The target, a PqqD family protein from Pseudorhodoplanes sp., has the sequence: MSVTAVGTTGVGVTVDSVLVRDMTVAAAPIDSGVAVLDLRAGNYVALNAVAGEIWFMLSEPRRVNEIFDILAADYGVGRATLLRDVLPFLQTLVDKRLVRPLDRSEIR

The starting binder, a nanobody (VHH), has the sequence: DVQLQASGGGSVQAGGSLRLSCVASQNSAGLNNVGWYRQVPGSQRERVALILDGIKLYAGSVEGRFTISRDNAKNSIYLQMNNLKPEDSAVYYCRALVRRSYWGQGTQVTVSS

Predicted complex (target, then binder):
Amino acid sequence: MSVTAVGTTGVGVTVDSVLVRDMTVAAAPIDSGVAVLDLRAGNYVALNAVAGEIWFMLSEPRRVNEIFDILAADYGVGRATLLRDVLPFLQTLVDKRLVRPLDRSEIR
Amino acid sequence: DVQLQASGGGSVQAGGSLRLSCVASQNSAGLNNVGWYRQVPGSQRERVALILDGIKLYAGSVEGRFTISRDNAKNSIYLQMNNLKPEDSAVYYCRALVRRSYWGQGTQVTVSS
């Protein structure tokens, strides 16, 4: 695995990665946030409010650094915290195929 | 750029109601990721209520008392606050997330016991 990735896919998410949520994934409200489910694979993640905001940001392609900039500005969190907490979360979403990285040919 | 104008704050007795409004500029993008936040001096900004692509989320402390809504035709976001408590006293900020976050200037809510 690369930098902070913990999944089994072999795809390492970095701050330069461009991510987008998978179009086949459903989302629904739950008491503590949002549940996200890949209905075909049965993979699921429960998201709190901040994680739900990140999920919504990924309705369109976004660079991880762009997500970090928004969170830093909105919540006053430092980059070390974002790398420790948010990057592994994004890696988890990729590993569960709820989010996919775009390669350079897809970014236009 | 999106400019947000917040209004509707004021002073009210505990148990009372207020309705906050936030109007986006004419150049605004869609209001699909919007919310209300509040801040008391000396504390971090607290998330109060969000709309995330139609899904409404509330902080536990306001659930059942506050209702977030929007009117896309008017580029407006609302927060109906019922059964207000002194703990709800804060400056309330609206936010819209497009490519980046845009924040309103804040509106003060003061709830007397």

Residues are numbered sequentially along each chain, not by an antibody scheme. Every structure and every verdict on binding comes from computation, not measurement.

The site has a polar center between two largely hydrophobic patches. Target Glu53, Asp74 and Tyr75 make hydrogen bonds and salt bridges with binder Tyr37, Arg47 and Trp103 from the framework and Arg95 and Ser101 from CDR3. On one side, CDR2 residues Ile55 and Leu57 cover target strand residues including Ala27, Ala28, Pro29 and Val34, while binder Asp53 meets target Arg21 and Phe56. On the other, CDR3 residue Leu97 rests against target Met57 and Ile70. Each round mutates the best design so far, called the template.

In round 1, R99Y ranks worse than the starting design. Binder Arg99 in CDR3 forms a salt bridge with target Glu66 and a backbone hydrogen bond with target Arg62, whose like charge lies close by. The variant cannot be placed reliably, but losing the salt bridge may cost more than relieving the repulsion gains.

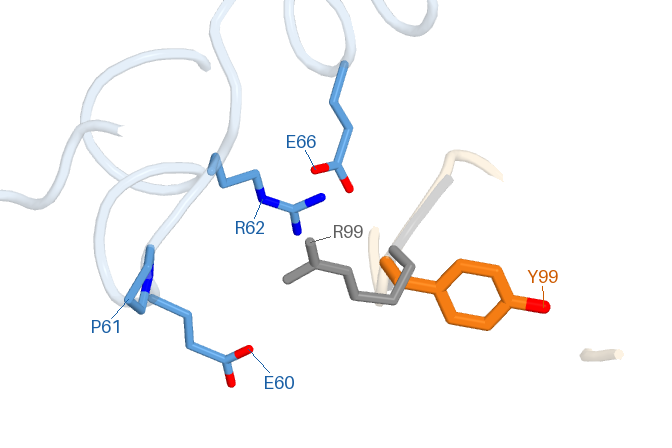
R99Y near target Arg62 and Glu66, with the old side chain gray, the new one orange and target residues blue. Only one of the repeated predictions is pictured each time, with dashes for its possible hydrogen bonds; the text counts only contacts that most of the models share.

Round 2 introduces L52D/L57F/V98L, which is expected to enhance affinity and becomes the template. The pose shifts. Binder Leu52 lay against target Glu53, whereas Asp52 forms a salt bridge with target Arg21 and touches Phe56. At binder position 57, phenylalanine exchanges leucine's contacts with target Gly33, Val34 and Ala49 for Ala27, Ala28, Pro29 and Phe56. Binder Leu98 keeps the backbone hydrogen bond to target Arg62.

Binder Arg47 and Leu50 also settle onto target Phe56, while binder Tyr37 loses its hydrogen bond to target Tyr75. Fuller burial of that phenylalanine plausibly helps, although no single mutation can be credited.

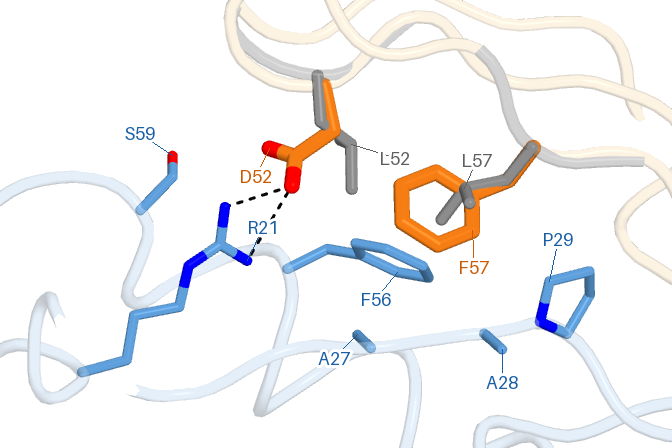
L57F and L52D with target Arg21, Pro29 and Phe56, the old binder laid onto the new pose.

G30N, in round 3, leaves the ranking about the same and is not kept. Neither glycine nor asparagine at this CDR1 position makes lasting contact with the target.

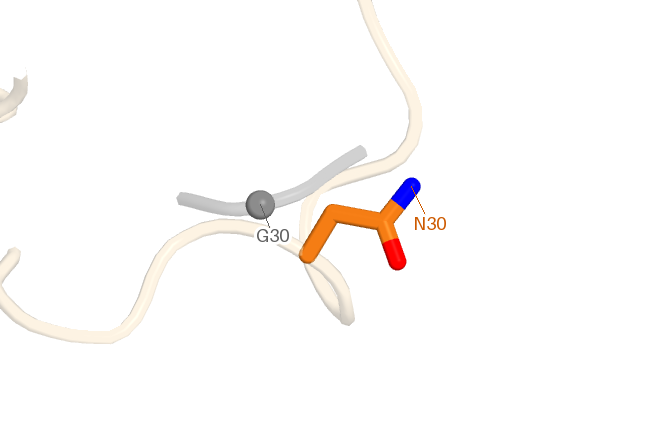
G30N, with no target residue close enough to draw.

Round 4 tests F57N, which ranks far worse. Binder Asn57 still reaches target Phe56 but loses Ala27, Ala28 and Pro29. A small polar amide is probably a poor cover for this nonpolar stretch.

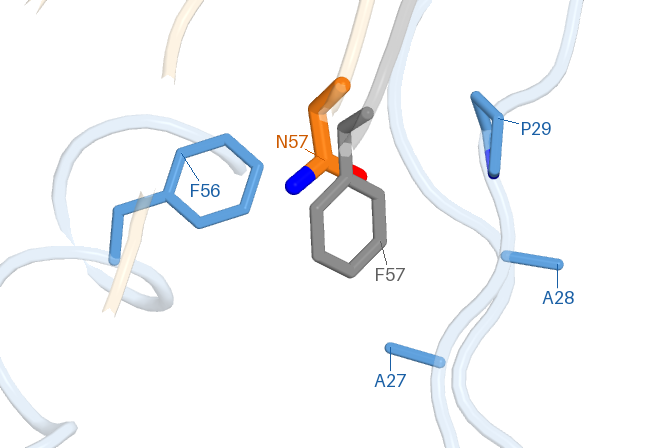
F57N beside target Ala27, Ala28, Pro29 and Phe56.

In round 5, D52E is expected to reduce affinity. Binder Glu52 retains the salt bridge to target Arg21 and the contact with Phe56, and additionally touches target Ser59. These contacts do not explain the loss, though the longer side chain may be costlier to hold in place.

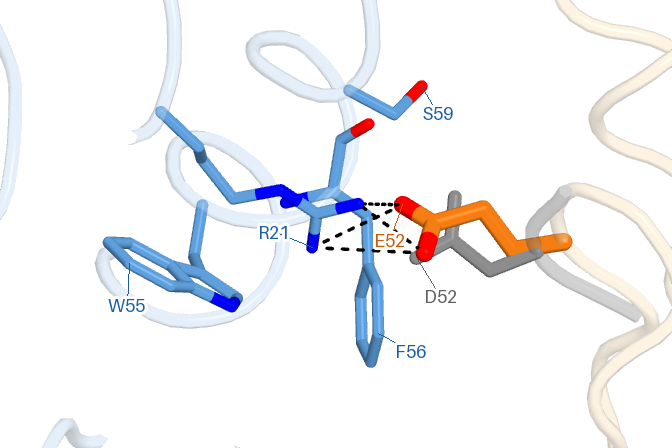
D52E beside target Arg21, Phe56 and Ser59.

Round 6 combines N33I/D52Y/L97E and ranks far worse. The variant has no dependable pose. In the template, binder Asn33 only grazes target Phe56, but binder Asp52 pairs with target Arg21, and binder Leu97 lies against target Met57 and Ile70. Removing the charge pair and placing a carboxylate on a hydrophobic patch are both plausible causes.

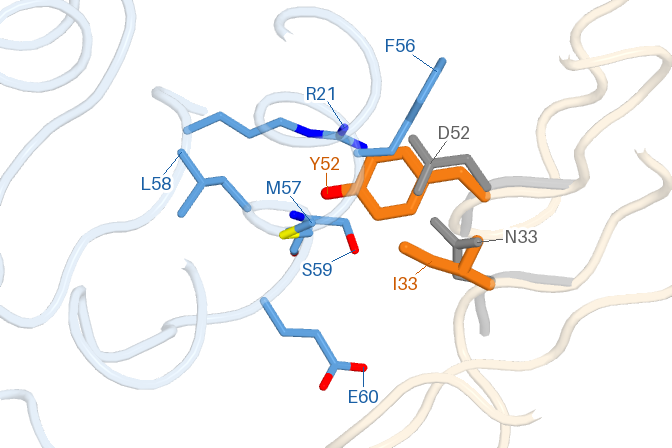
D52Y and N33I near target Arg21 and Phe56, the variant laid onto the template's pose.

With F57M/R100L/S101R in round 7, predicted affinity falls sharply. The mutations remove the ring of binder Phe57, the marginal contact of binder Arg100 with target Ile70, and the serine that hydrogen-bonds to target Asp74. No convincing complex emerges, and the three effects cannot be separated.

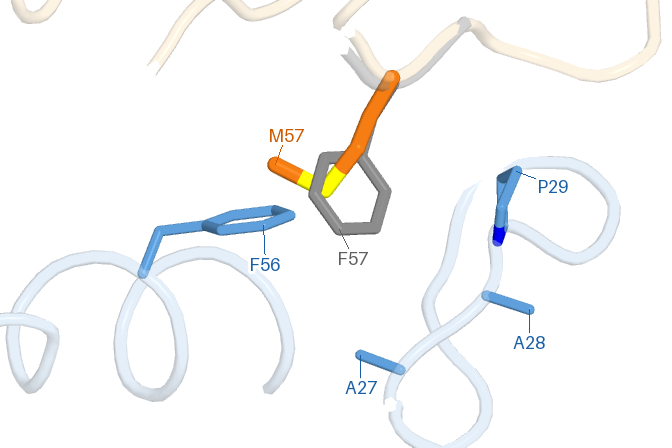
F57M near target Ala28, Pro29 and Phe56, the variant laid onto the template's pose.

Round 8 tests I55N, which ranks better and is carried forward. Binder Ile55 no longer holds the target strand as it did at the start, and Asn55 has no stable partner either. Elsewhere, binder Asn33 gains a hydrogen bond to the backbone of target Phe56, so the benefit may be indirect.

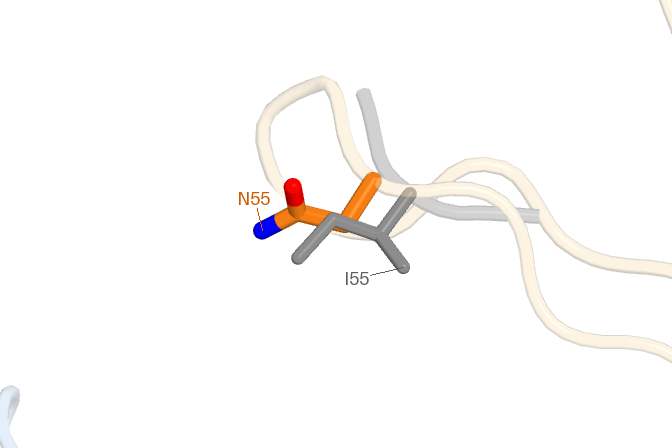
I55N, with no target residue within drawing distance.

In round 9, D52Y alone is expected to reduce affinity greatly. Binder Tyr52 hydrogen-bonds to target Arg21 and lies against Arg21, Phe56 and Ser59, but the salt bridge is gone. Together with the milder loss from glutamate, this suggests that the position needs both a negative charge and a short side chain.

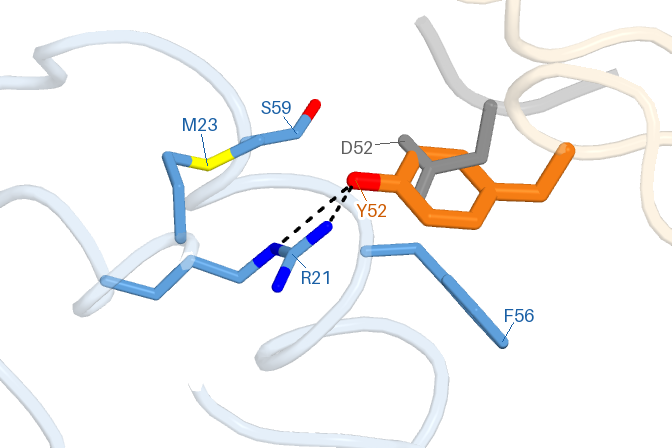
D52Y among target Arg21, Met23, Phe56 and Ser59.

L97M, the mutation of round 10, ranks worse. Both binder side chains contact target Met57, Arg62 and Ile70, so no lost partner accounts for the result. Branched leucine may fit this surface more snugly than flexible methionine.

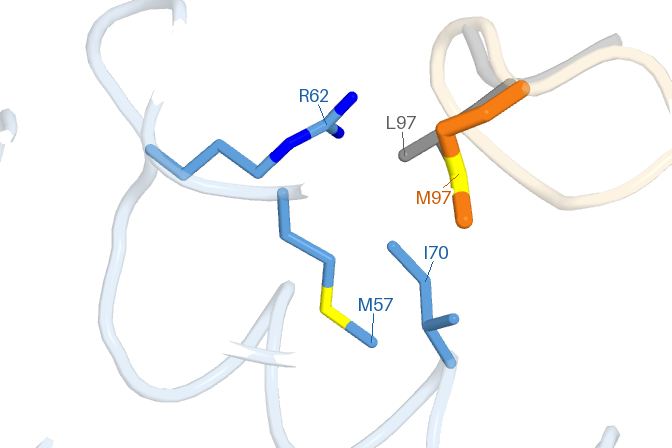
L97M against target Met57, Arg62 and Ile70.

Round 11 introduces S28G/K56I/F57Y, which is expected to reduce affinity. Binder positions 28 and 56 have no persistent target contact before or after. Binder Tyr57 keeps target Phe56 and adds Ala27 but loses Ala28, Pro29 and Val34. Its hydroxyl may suit this nonpolar patch poorly, although the other mutations could act through loop shape.

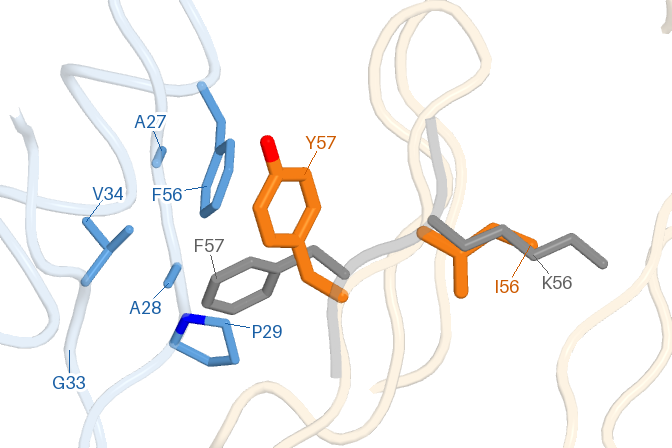
F57Y and K56I with target Ala27, Pro29, Val34 and Phe56.

In round 12, Y58Q/L97E/R99D ranks far worse. Its binding mode is uncertain. In the template, binder Tyr58 only brushes target Pro29, and binder Arg99 now only skims target Arg62, Glu66 and Ile70. Charging the well-packed binder position 97 is a likely contributor, as in round 6, but it is not isolated, and binder Asp99 could also repel target Glu66.

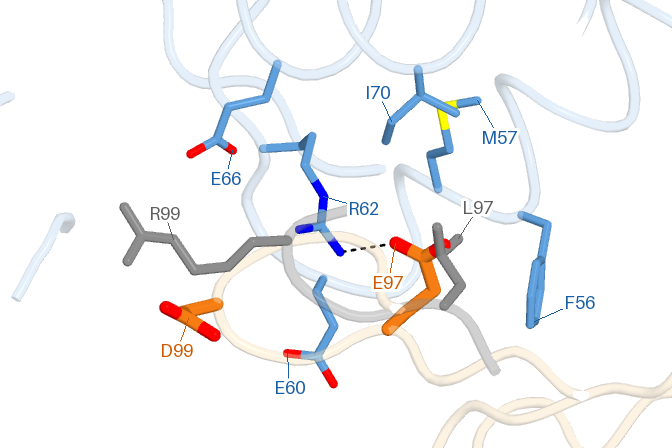
L97E and R99D near target Met57, Arg62, Glu66 and Ile70.

Round 13 tests F57W, with essentially no change in expected affinity. Binder Trp57 holds target Pro29 and Phe56 while giving up Ala28 and Val34, and binder Arg47 gains a hydrogen bond to the backbone of target Ala49. A larger aromatic ring seems tolerated, but the template keeps phenylalanine.

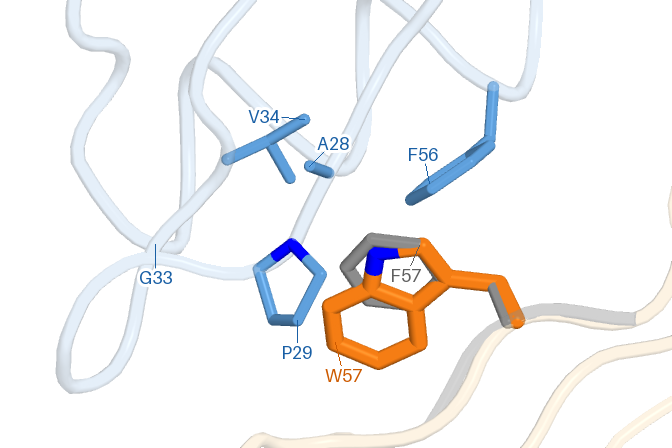
F57W beside target Ala28, Pro29, Val34 and Phe56.

For L97F in round 14, the ranking is far worse. Binder Phe97 touches target Met57 and Arg62 but no longer Ile70. Since methionine also falls short, shape appears to matter here as well as hydrophobicity.

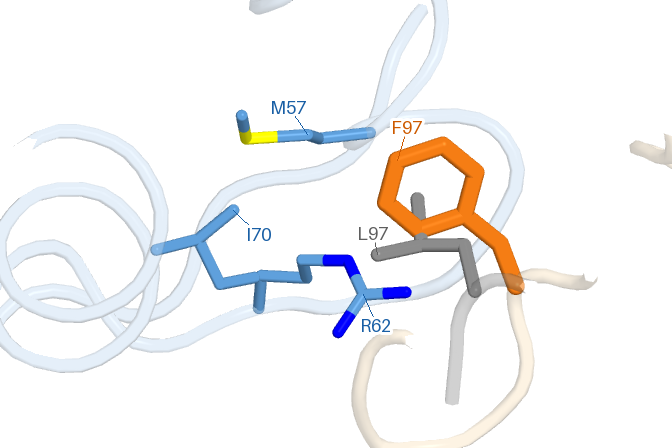
L97F with target Met57, Arg62 and Ile70.

In round 15, F57Q is expected to reduce affinity severely. Binder Phe57 spans target Ala28, Pro29, Val34 and Phe56, whereas the glutamine variant cannot be positioned with confidence. As with asparagine, an amide seems unable to stand in for the ring.

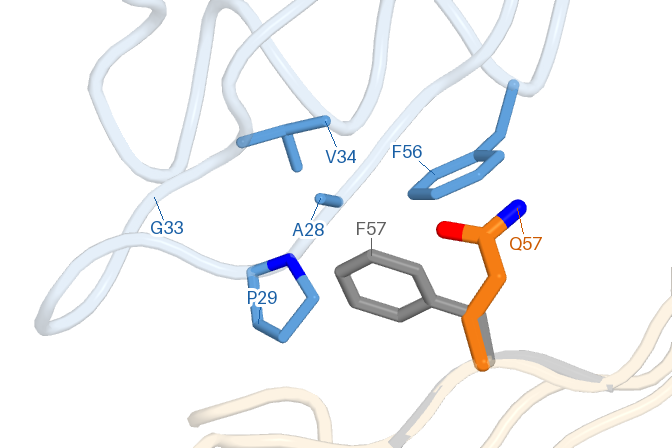
F57Q near target Pro29, Val34 and Phe56, the variant laid onto the template's pose.

Round 16 introduces D53G, which ranks better and becomes the template. Binder Asp53, the original partner of target Arg21, has no consistent contact by this stage, and glycine adds none. Binder Asn32, however, gains a hydrogen bond to target Glu60. Glycine may relax the CDR2 turn and let neighboring CDR1 settle against the target.

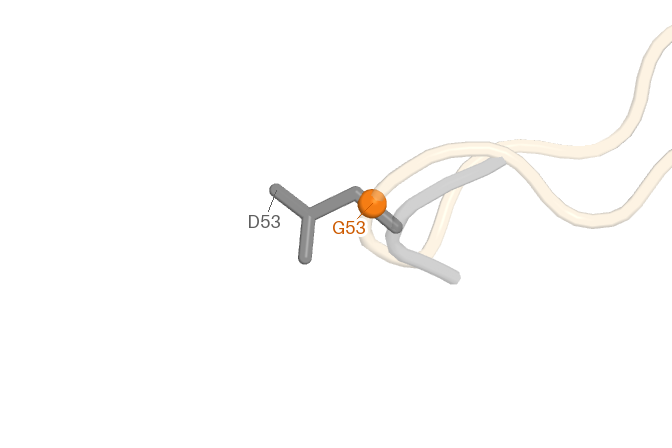
D53G, with no target residue near enough to show.

N33D/L50R/Y58R, in round 17, ranks far worse. No reliable pose is found. In the template, binder Asn33 hydrogen-bonds to the backbone of target Phe56, binder Leu50 leans on the same residue, and binder Tyr58 is peripheral. New charges around that phenylalanine are plausibly unfavorable, though each mutation's share is unknown.

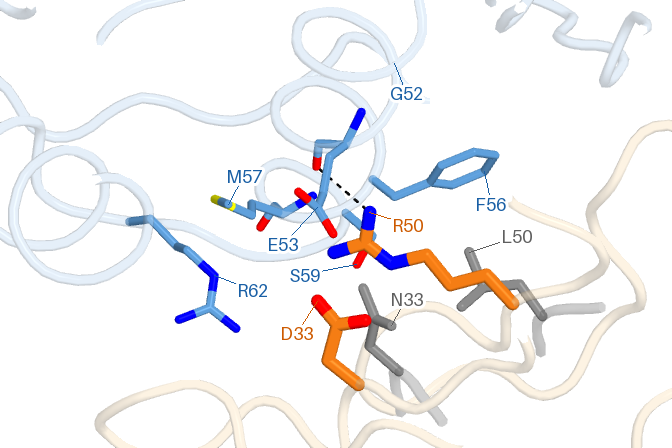
N33D and L50R near target Glu53, Phe56 and Met57.

Round 18 tests L50F, which is expected to reduce affinity. Binder Phe50 still contacts target Phe56, but the surroundings rearrange. Binder Asn32 and Asn33 lose their hydrogen bonds to target Glu60 and Phe56, and binder Leu97 trades target Arg62 for Phe56. New hydrogen bonds, from binder Asn33 to target Ser59 and between the backbones of binder Gly60 and target Asp31, apparently do not compensate. The ring may be too bulky.

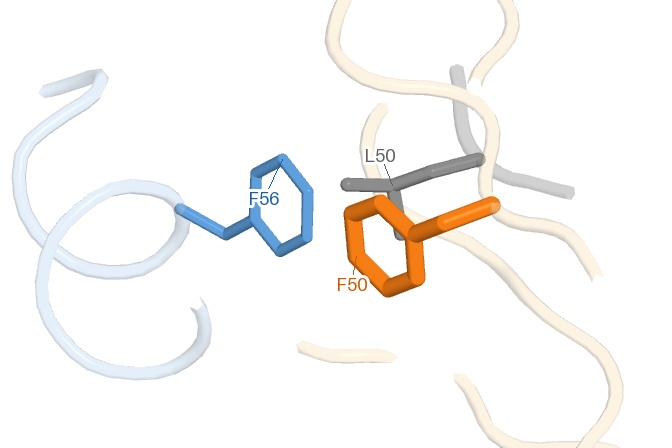
L50F beside target Phe56.

The best design overall is the template from round 16, carrying L52D/D53G/I55N/L57F/V98L. It ranks far better than the start, and its interface is predicted with confidence.

Its sequence is: DVQLQASGGGSVQAGGSLRLSCVASQNSAGLNNVGWYRQVPGSQRERVALIDGGNKFYAGSVEGRFTISRDNAKNSIYLQMNNLKPEDSAVYYCRALLRRSYWGQGTQVTVSS

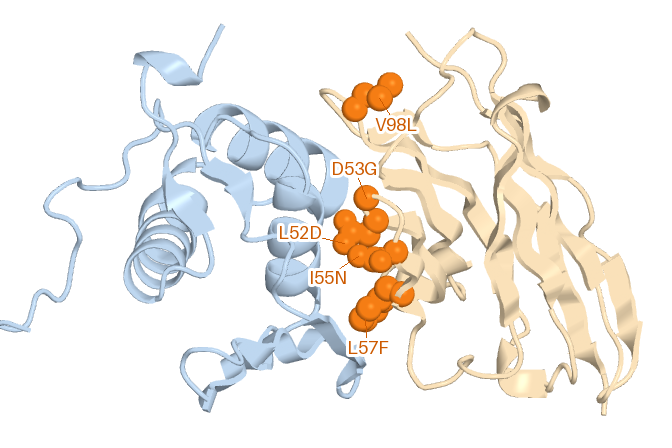
The whole final complex, with the target pale blue, the binder pale orange and side chains that differ from the start as orange spheres.

The predictions favor a binder that surrounds target Phe56 with closely fitted side chains. Binder position 57 needs a large, hydrophobic aromatic, phenylalanine or tryptophan, that also covers target Pro29. Binder position 52 does best with aspartate paired to target Arg21. Leucine is preferred at binder position 50, against target Phe56, and at 97, against target Met57, Arg62 and Ile70. Binder Gly53 and Asn55 seem to help indirectly, alongside hydrogen bonds from CDR1 residues Asn32 and Asn33.

The modelled interface also retains its polar center, with binder Tyr37, Arg47 and Arg95 on target Glu53 and binder Arg95, Ser101 and Trp103 on target Asp74, although none of these is tested alone. The predictions disfavor amides at binder position 57, longer or uncharged replacements for Asp52, phenylalanine at 50 or 97, methionine at 97, and combinations that put charge on the hydrophobic contacts.